The target was acetolactate synthase from Paracoccaceae, or possibly a single domain of it.

Target sequence: MGAAVPVPSGQAVTLQDVIWNVPGPDGMTTRFRFVAPAIAAGVDFDTAEADMIHLCEAFAVPRLTEFGPQSEQVVISLSDRALPFGDSAPDAVQFFESYRIEDGKCLWEMF

Starting minibinder, 74 residues: KTEFMRLIKQGKSLLIQIRETASPAGRRKVIAQVKAVIAAMEEIIRRGGPVSEEEYRLLARLKRALEEQERALQ

The two are predicted to dock like this:
């Protein structure tokens, strides 16, 4: 059982995996994929957005700093259950966000 | 944060989900959700809601990103 990662909403969040240093349309990107069962049961996008920014700044950025990857983009995902990369279940709920990393901060930008 | 801006952010989240979805059927389902978000934004405009020049630019960028995903699916 993975340890819970604290988030502002208090919902249960655990890390599924990290996909490091993949070229993408917005540059080199590292994806942190989390499981958050409560998003299927009523956690709305605004609440999840606050949790995702927190995960980016408090979880992702320290690991980018420690391990030295060359990504300037981070994707945070929440899924109501663990899914293989690229898969979807018919009723799975997922939220995604991407950030540019600047001086240890996660900045939201439109594409 | 305005409702319009909330919808912009929601639309971006869905576009990222499209990029992360392998199956064409799955991508079509998420494209429909982006279109619903855009329709909600257009309704705000139609009712005379306050929408800034920056928010109009973001909507235009969201629409362009959606068009690119639709072309990629063809």
């Amino acid at each position: 059982m993975g340890a819970a990662v604290p988030v502002p909403s208090g919902q249960a969040v655990t890390l599924q995996d990290v996909i490091w240093n993949v070229p993408g349309p917005d540059g080199m990107t590292t994806r942190f994929r989390f499981v958050a069962p409560a998003i299927a049961a009523g956690v709305d996008f605004d609440t999840a957005e606050a949790d995702m920014i927190h995960l980016c700044e408090a979880f992702a950025v320290p690991r980018l700093t420690e391990f030295g990857p060359q990504s300037e983009q981070v994707v945070i995902s929440l899924s109501d259950r663990a899914l293989p990369f690229g898969d979807s279940a018919p009723d799975a709920v997922q939220f995604f966000e991407s950030y540019r990393i600047e001086d240890g901060k996660c900045l939201w930008e439109m594409f | 944060k305005t409702e319009f801006m909330r919808l912009i952010k929601q639309g971006k989240s869905l576009l990222i989900q499209i990029r992360e979805t392998a199956s064409p059927a799955g991508r079509r389902k998420v494209i429909a959700q982006v279109k619903a978000v855009i329709a909600a934004m257009e309704e705000i405009i139609r009712r005379g809601g306050p929408v800034s020049e920056e928010e109009y630019r973001l909507l235009a960028r969201l629409k362009r990103a959606l068009e690119e995903q639709e072309r990629a699916l063809q």

The target site combined a strand bearing F96, E97 and S98 with a hydrophobic loop containing W108, M110 and F111, flanked by F45 and several charged residues. The binder met it mainly through helices 1 and 3. All structures and effects described here were predicted by computation, and none was tested experimentally. Each step was compared with the reference, the best design up to that point.

## Step 1: S13R

Binder S13, in helix 1, touched target F45 and hydrogen-bonded to the F96 backbone. When S13R was introduced, the predicted complex was weaker. No reliable pose emerged; arginine was perhaps too long for this spot.

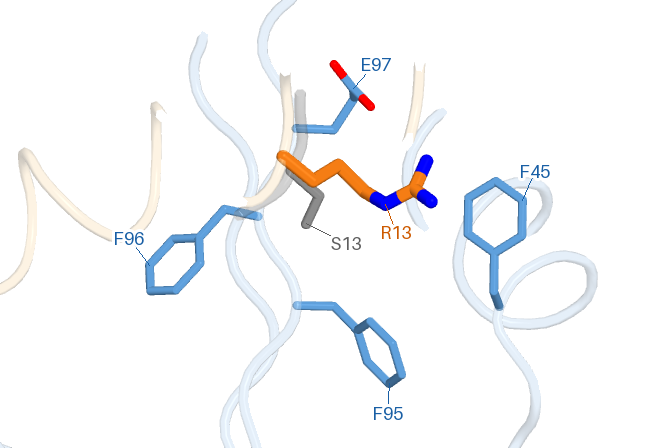
S13R (old side chain gray, new orange) with target F45, F95, F96 and E97 in blue. In every panel, a dashed line is a polar contact in that particular model; only those that persist from model to model count as bonds in the text.

## Step 2: A65Q

Binder A65, in helix 3, grazed target F111. The predicted effect of A65Q was a probable wash. Glutamine rested against F111, but the added contact brought no evident benefit, and alanine stayed.

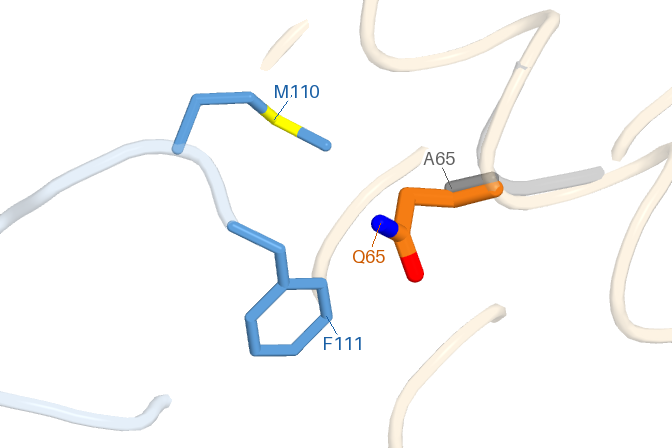
A65Q beside target M110 and F111.

## Step 3: I8L+K9G+K29R

Binder I8 and K9 lay against target W108, and K9 formed a salt bridge with target E49. K29, in binder helix 2, had no steady contact. With I8L+K9G+K29R in place, predicted binding rose, and this became the reference.

L8 now met target M110, G9 only brushed target F45, and R29 reached target S88 and P90. The salt bridge was apparently dispensable, though no single change could be credited.

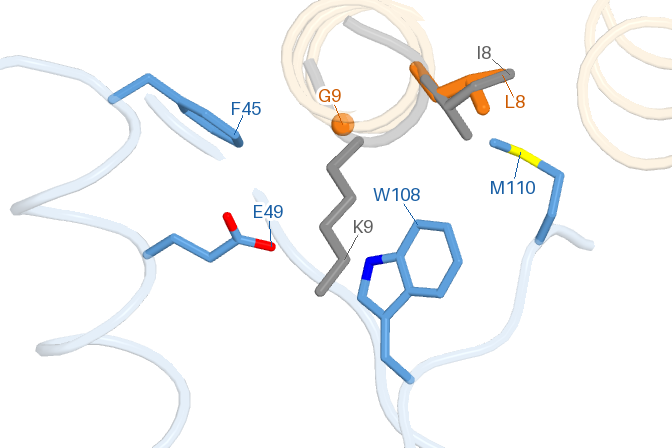
K9G and I8L with target F45, E49, W108 and M110.

## Step 4: I16H

Binder I16, in helix 1, nestled among target F96, E97, S98 and F111. Here I16H lowered predicted binding sharply. The binder could not be placed reliably; a polar ring probably suited the two phenylalanines poorly.

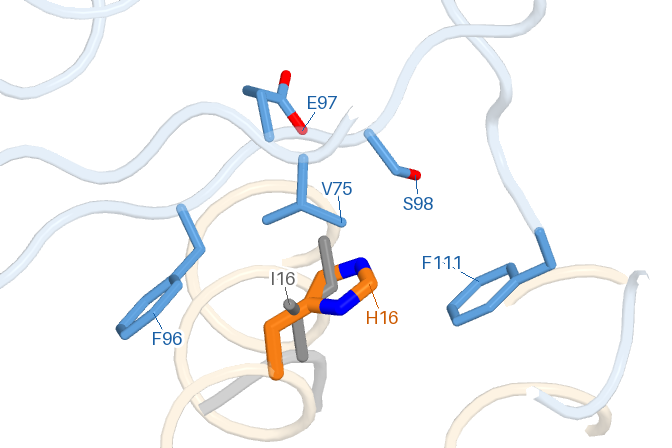
I16H among target F96, E97, S98 and F111.

## Step 5: G49I

G49, in a binder loop, had no lasting target contact. With G49I in place, the target was predicted to be engaged better than by the reference, and the change was kept. Isoleucine made no steady contact either, so the interface offered no explanation.

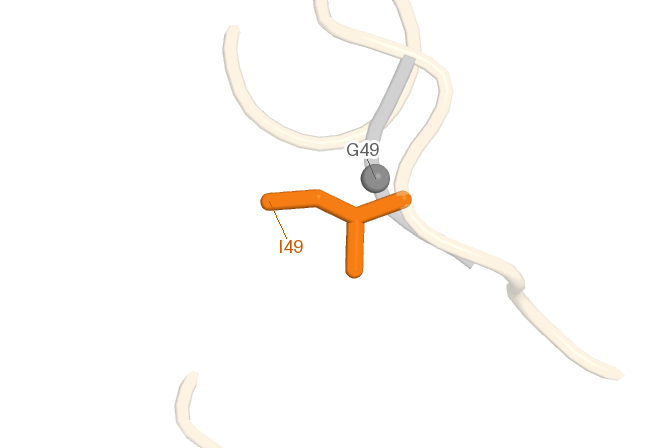
G49I, with no target residue nearby.

## Step 6: R61E

Binder R61, in helix 3, leaned on target M110 and hydrogen-bonded to the backbone of M110 and F111. The effect of R61E was a much looser predicted hold. E61 touched F111 without those bonds, and binder K12 also lost contacts. Glutamate cannot donate hydrogen bonds as arginine does, a likely cause.

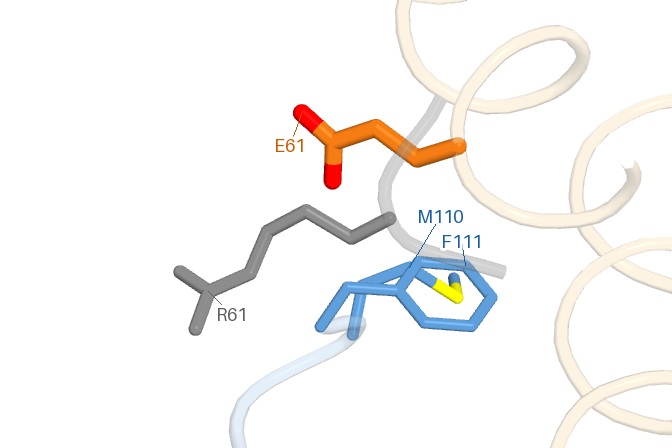
R61E beside target M110 and F111.

## Step 7: G9F

Binder G9 scarcely reached target F45. When G9F was introduced, the modelled complex was weaker. The ring contacted target F45, E49 and W108, but its bulk may have disturbed the seating of helix 1.

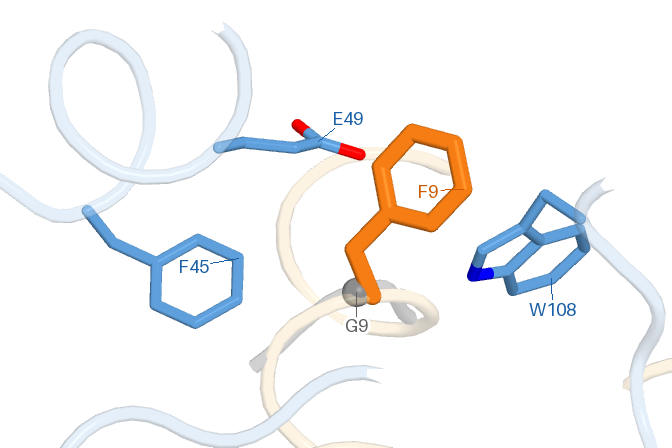
G9F with target F45, E49 and W108.

## Step 8: F4M

Binder F4, early in helix 1, made no steady target contact. F4M was computed to be a probable improvement and was carried forward. Methionine also stayed off the target, while binder L58 gained contact with target W108, possibly through a small shift between helices.

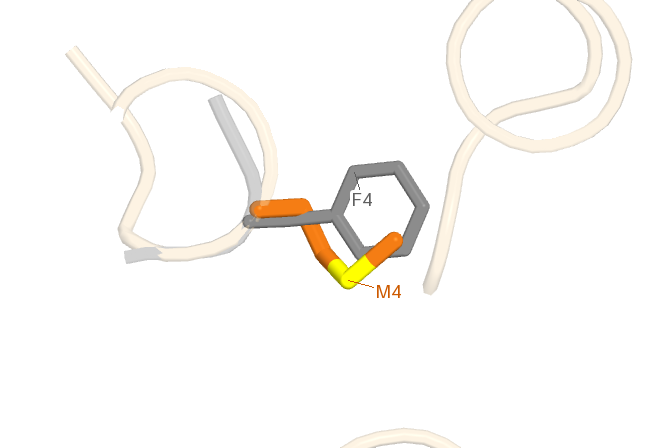
F4M, with no target residue nearby.

## Step 9: I16W+T21L+R61L

Binder I16 lay against target F96 and F111, T21 grazed the target loop at G86 and S88, and R61 held the target backbone. With I16W+T21L+R61L in place, predicted binding fell steeply.

W16 reached target R31 and V75 but left F111, L21 met target S88, and L61 lacked the backbone bonds. Either loss could have contributed.

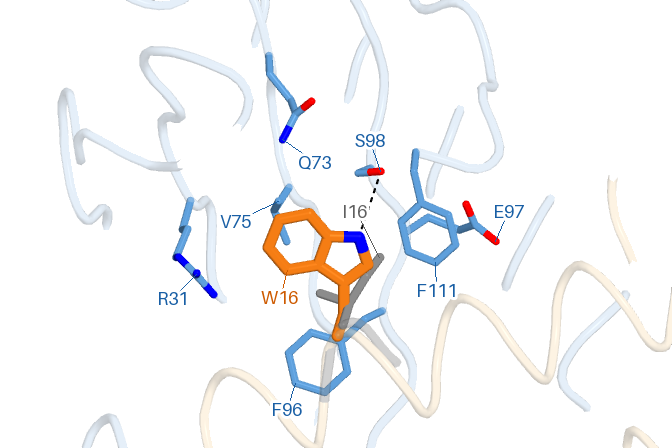
I16W among target R31, V75, F96, S98 and F111.

## Step 10: G9V+E20F+T21S

Binder E20 formed a salt bridge with target R31 and touched F85 and F96; G9 and T21 only skimmed the target. Here G9V+E20F+T21S greatly lowered predicted binding.

V9 met target F45 and W108, F20 met target R31, V75 and F96, and S21 had no steady partner. The new hydrophobic contacts may not have repaid the lost salt bridge and binder K12's lost bond to target S98.

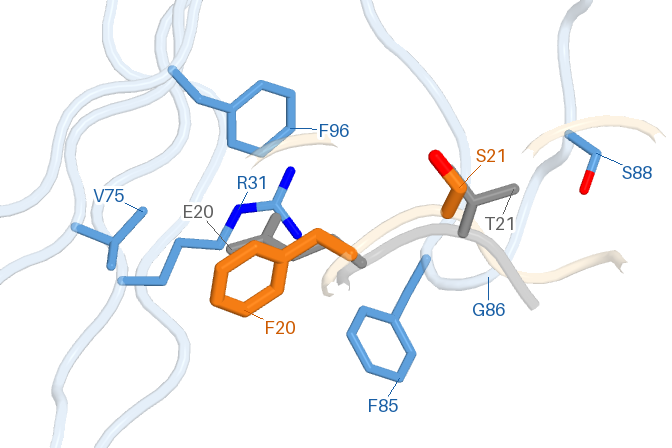
E20F and T21S with target R31, F85, G86, S88 and F96.

## Step 11: I16N

Binder I16 spanned target F96 and F111. With I16N in place, the target was predicted to be engaged far worse than by the reference. Asparagine still touched both rings and hydrogen-bonded to target S98, but that bond probably could not offset burying a polar amide.

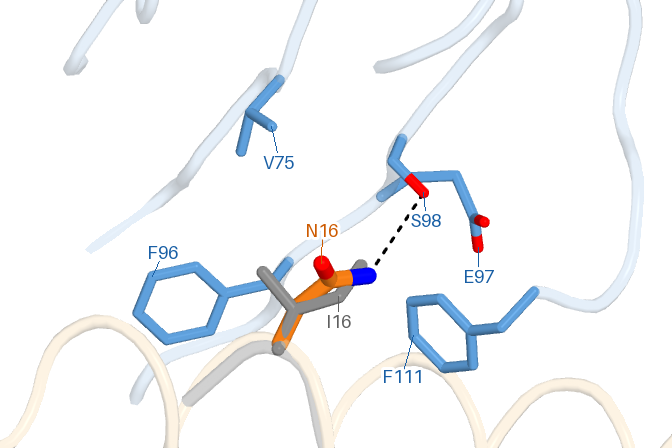
I16N among target F96, S98 and F111.

## Step 12: L15I+R29F

Binder L15 rested on target F111, and R29 on target P90. The effect of L15I+R29F was a tighter predicted hold, and both changes entered the reference. I15 kept the F111 contact while F29 only grazed P90, leaving the gain unexplained.

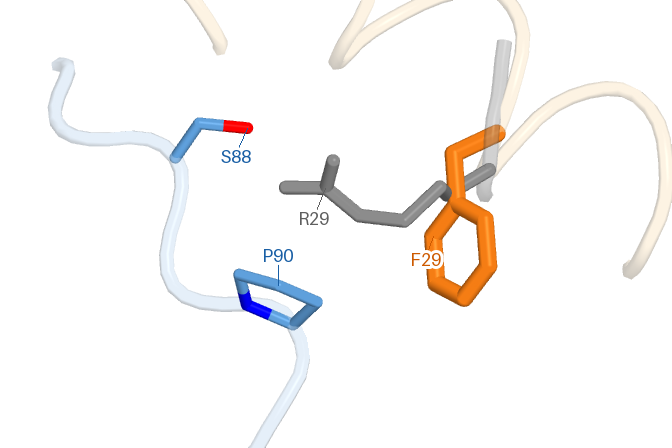
R29F near target S88 and P90.

## Step 13: I16K

Binder I16 still adjoined target F96, E97, S98 and F111. When I16K was introduced, the predicted complex was much weaker. No dependable pose was found. Despite the nearby E97, a charge was probably costly between aromatic rings.

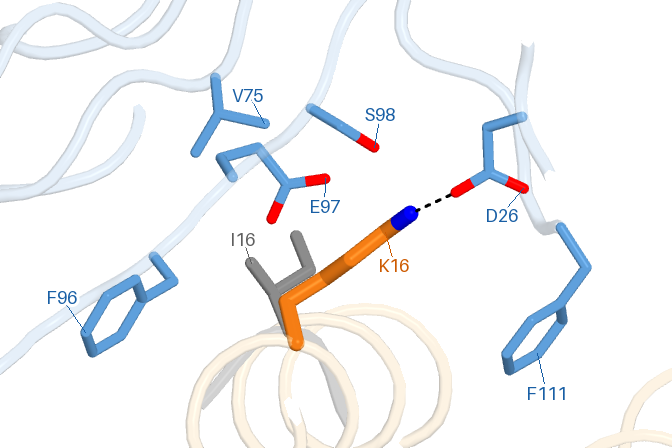
I16K with target D26, F96, E97 and F111.

## Step 14: S13M

Binder S13 touched target F45 and F96 and bonded to the latter's backbone. S13M was computed to be a probable impairment. Methionine added contact with target F95 but lost the hydrogen bond. Together with S13R, this suggested a place for a small hydroxyl side chain.

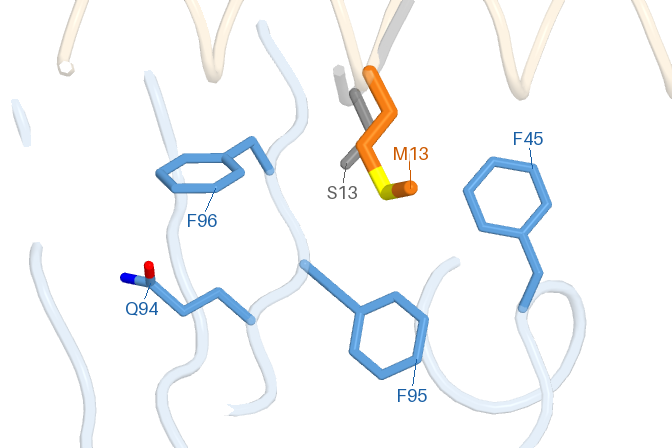
S13M beside target F45, F95 and F96.

## Step 15: E20Y+A22M+R61F

Binder E20 paired with target R31, A22 shared a backbone hydrogen bond with target G86, and R61 bonded to target M110 and F111. With E20Y+A22M+R61F in place, predicted binding fell sharply.

M22 kept its backbone bond, but Y20 lost the salt bridge and F61 hardly reached M110. The missing polar links were plausible causes.

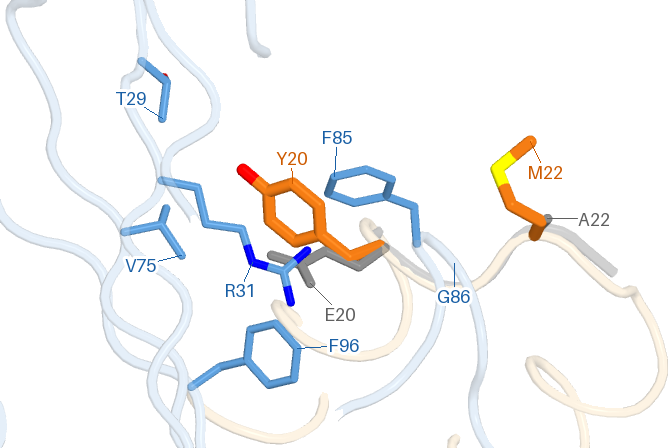
E20Y and A22M with target R31, F85, G86 and F96.

## Step 16: A36R

Binder A36, in helix 2, had no regular target partner. Here A36R kept predicted binding steady and was not retained. Arginine also lay outside the interface, and a new salt bridge between binder K1 and target E49 gave no evident advantage.

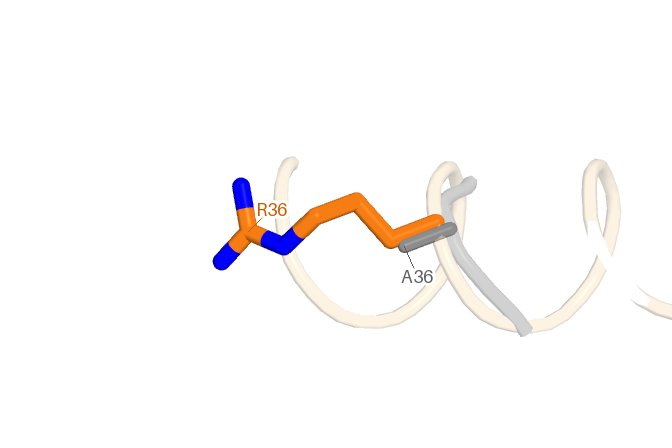
A36R, with no target residue nearby.

## Step 17: K12R+R19K

Binder K12 paired with target E97 and hydrogen-bonded to S98 and E109; binder R19 paired with target D26 and touched P25 and F111. With K12R+R19K in place, the target was predicted to be engaged far worse than by the reference.

R12 kept the salt bridge and backbone bonds but lost the bond to the S98 side chain, while K19 had no steady contact. Both changes preserved charge, so reach and shape probably mattered.

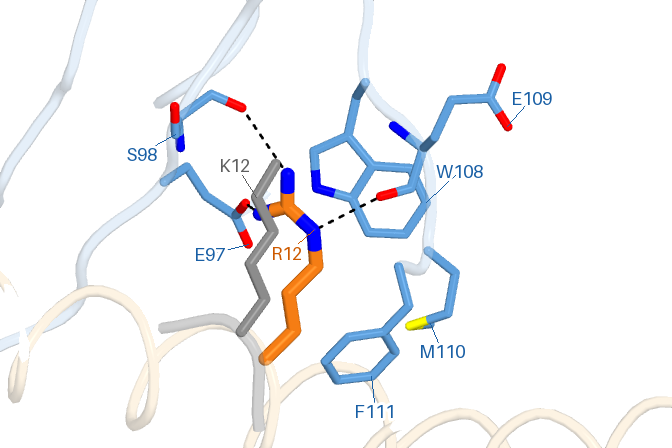
K12R among target E97, S98, W108, E109 and F111.

## Step 18: R6H+R19K+E20V

Binder R6, R19 and E20 formed salt bridges with target D46, D26 and R31, respectively. The effect of R6H+R19K+E20V was a looser predicted hold. H6 hydrogen-bonded to D46, K19 grazed target F111, and V20 touched target R31 and F96. These contacts seemed poor substitutes for the charge pairs.

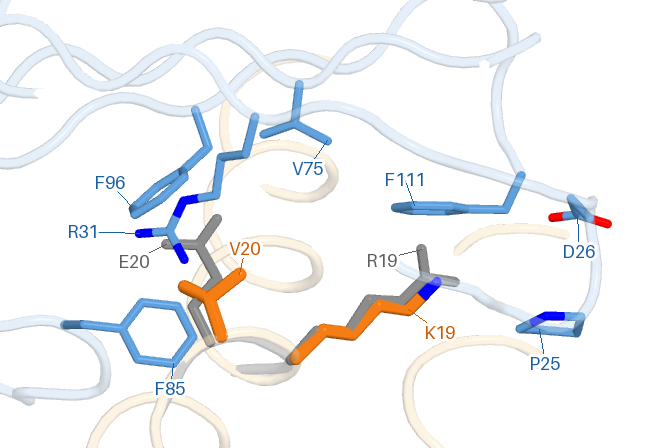
E20V and R19K with target D26, R31, F96 and F111.

## Step 19: R6A+A65L

Binder R6 paired with target D46, and A65 now rested on target F111. When R6A+A65L was introduced, the predicted complex was weaker. A6 scarcely reached D46, while L65 kept the F111 contact. Since position 65 had tolerated glutamine, the lost salt bridge was the likelier cause, though it was not isolated.

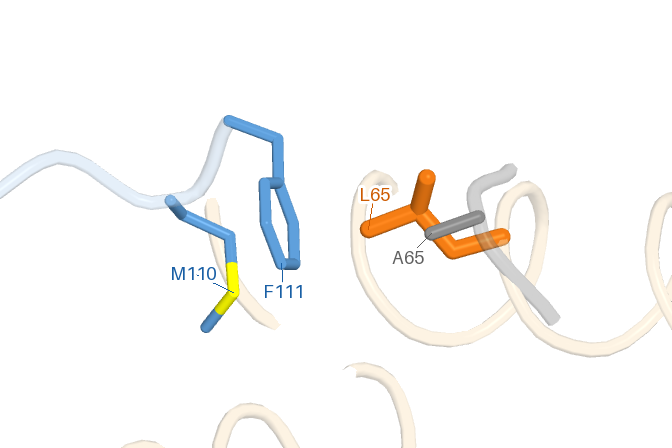
A65L beside target M110 and F111.

## The resulting design

The best design came from step 12 and carried F4M+I8L+K9G+L15I+K29F+G49I. It was predicted to bind far better than the start, with a confidently modelled interface.

Final sequence: KTEMMRLLGQGKSLIIQIRETASPAGRRFVIAQVKAVIAAMEEIIRRGIPVSEEEYRLLARLKRALEEQERALQ

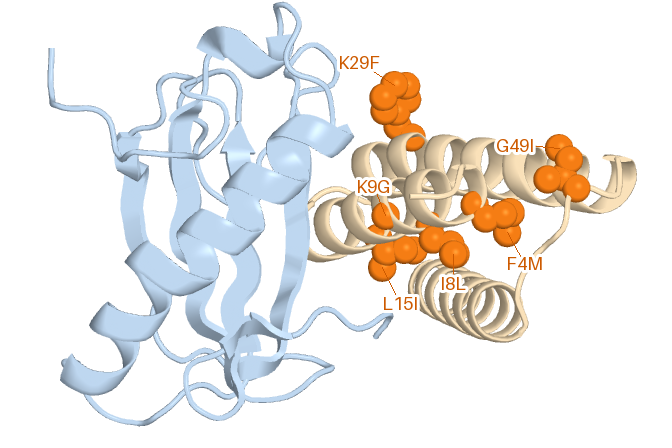
The final complex, with the target pale blue, the binder pale orange and side chains differing from the start as orange spheres.

The predictions favored a binder whose helix 1 placed a medium-sized hydrophobic residue, I16, against target F96 and F111, with the small S13 bonding to the target strand. From helix 3, they favored R61 donating hydrogen bonds to the target backbone at M110 and F111. Combined changes also supported keeping binder R6, K12, R19 and E20 opposite target D46, E97, D26 and R31.

The choices to avoid in the binder were polar or charged residues at 16, long side chains at 13, a bulky ring at 9 and replacement of R61. Even swaps between lysine and arginine could be costly. Predicted gains came at the margins of the interface or outside it, with the central contacts left intact.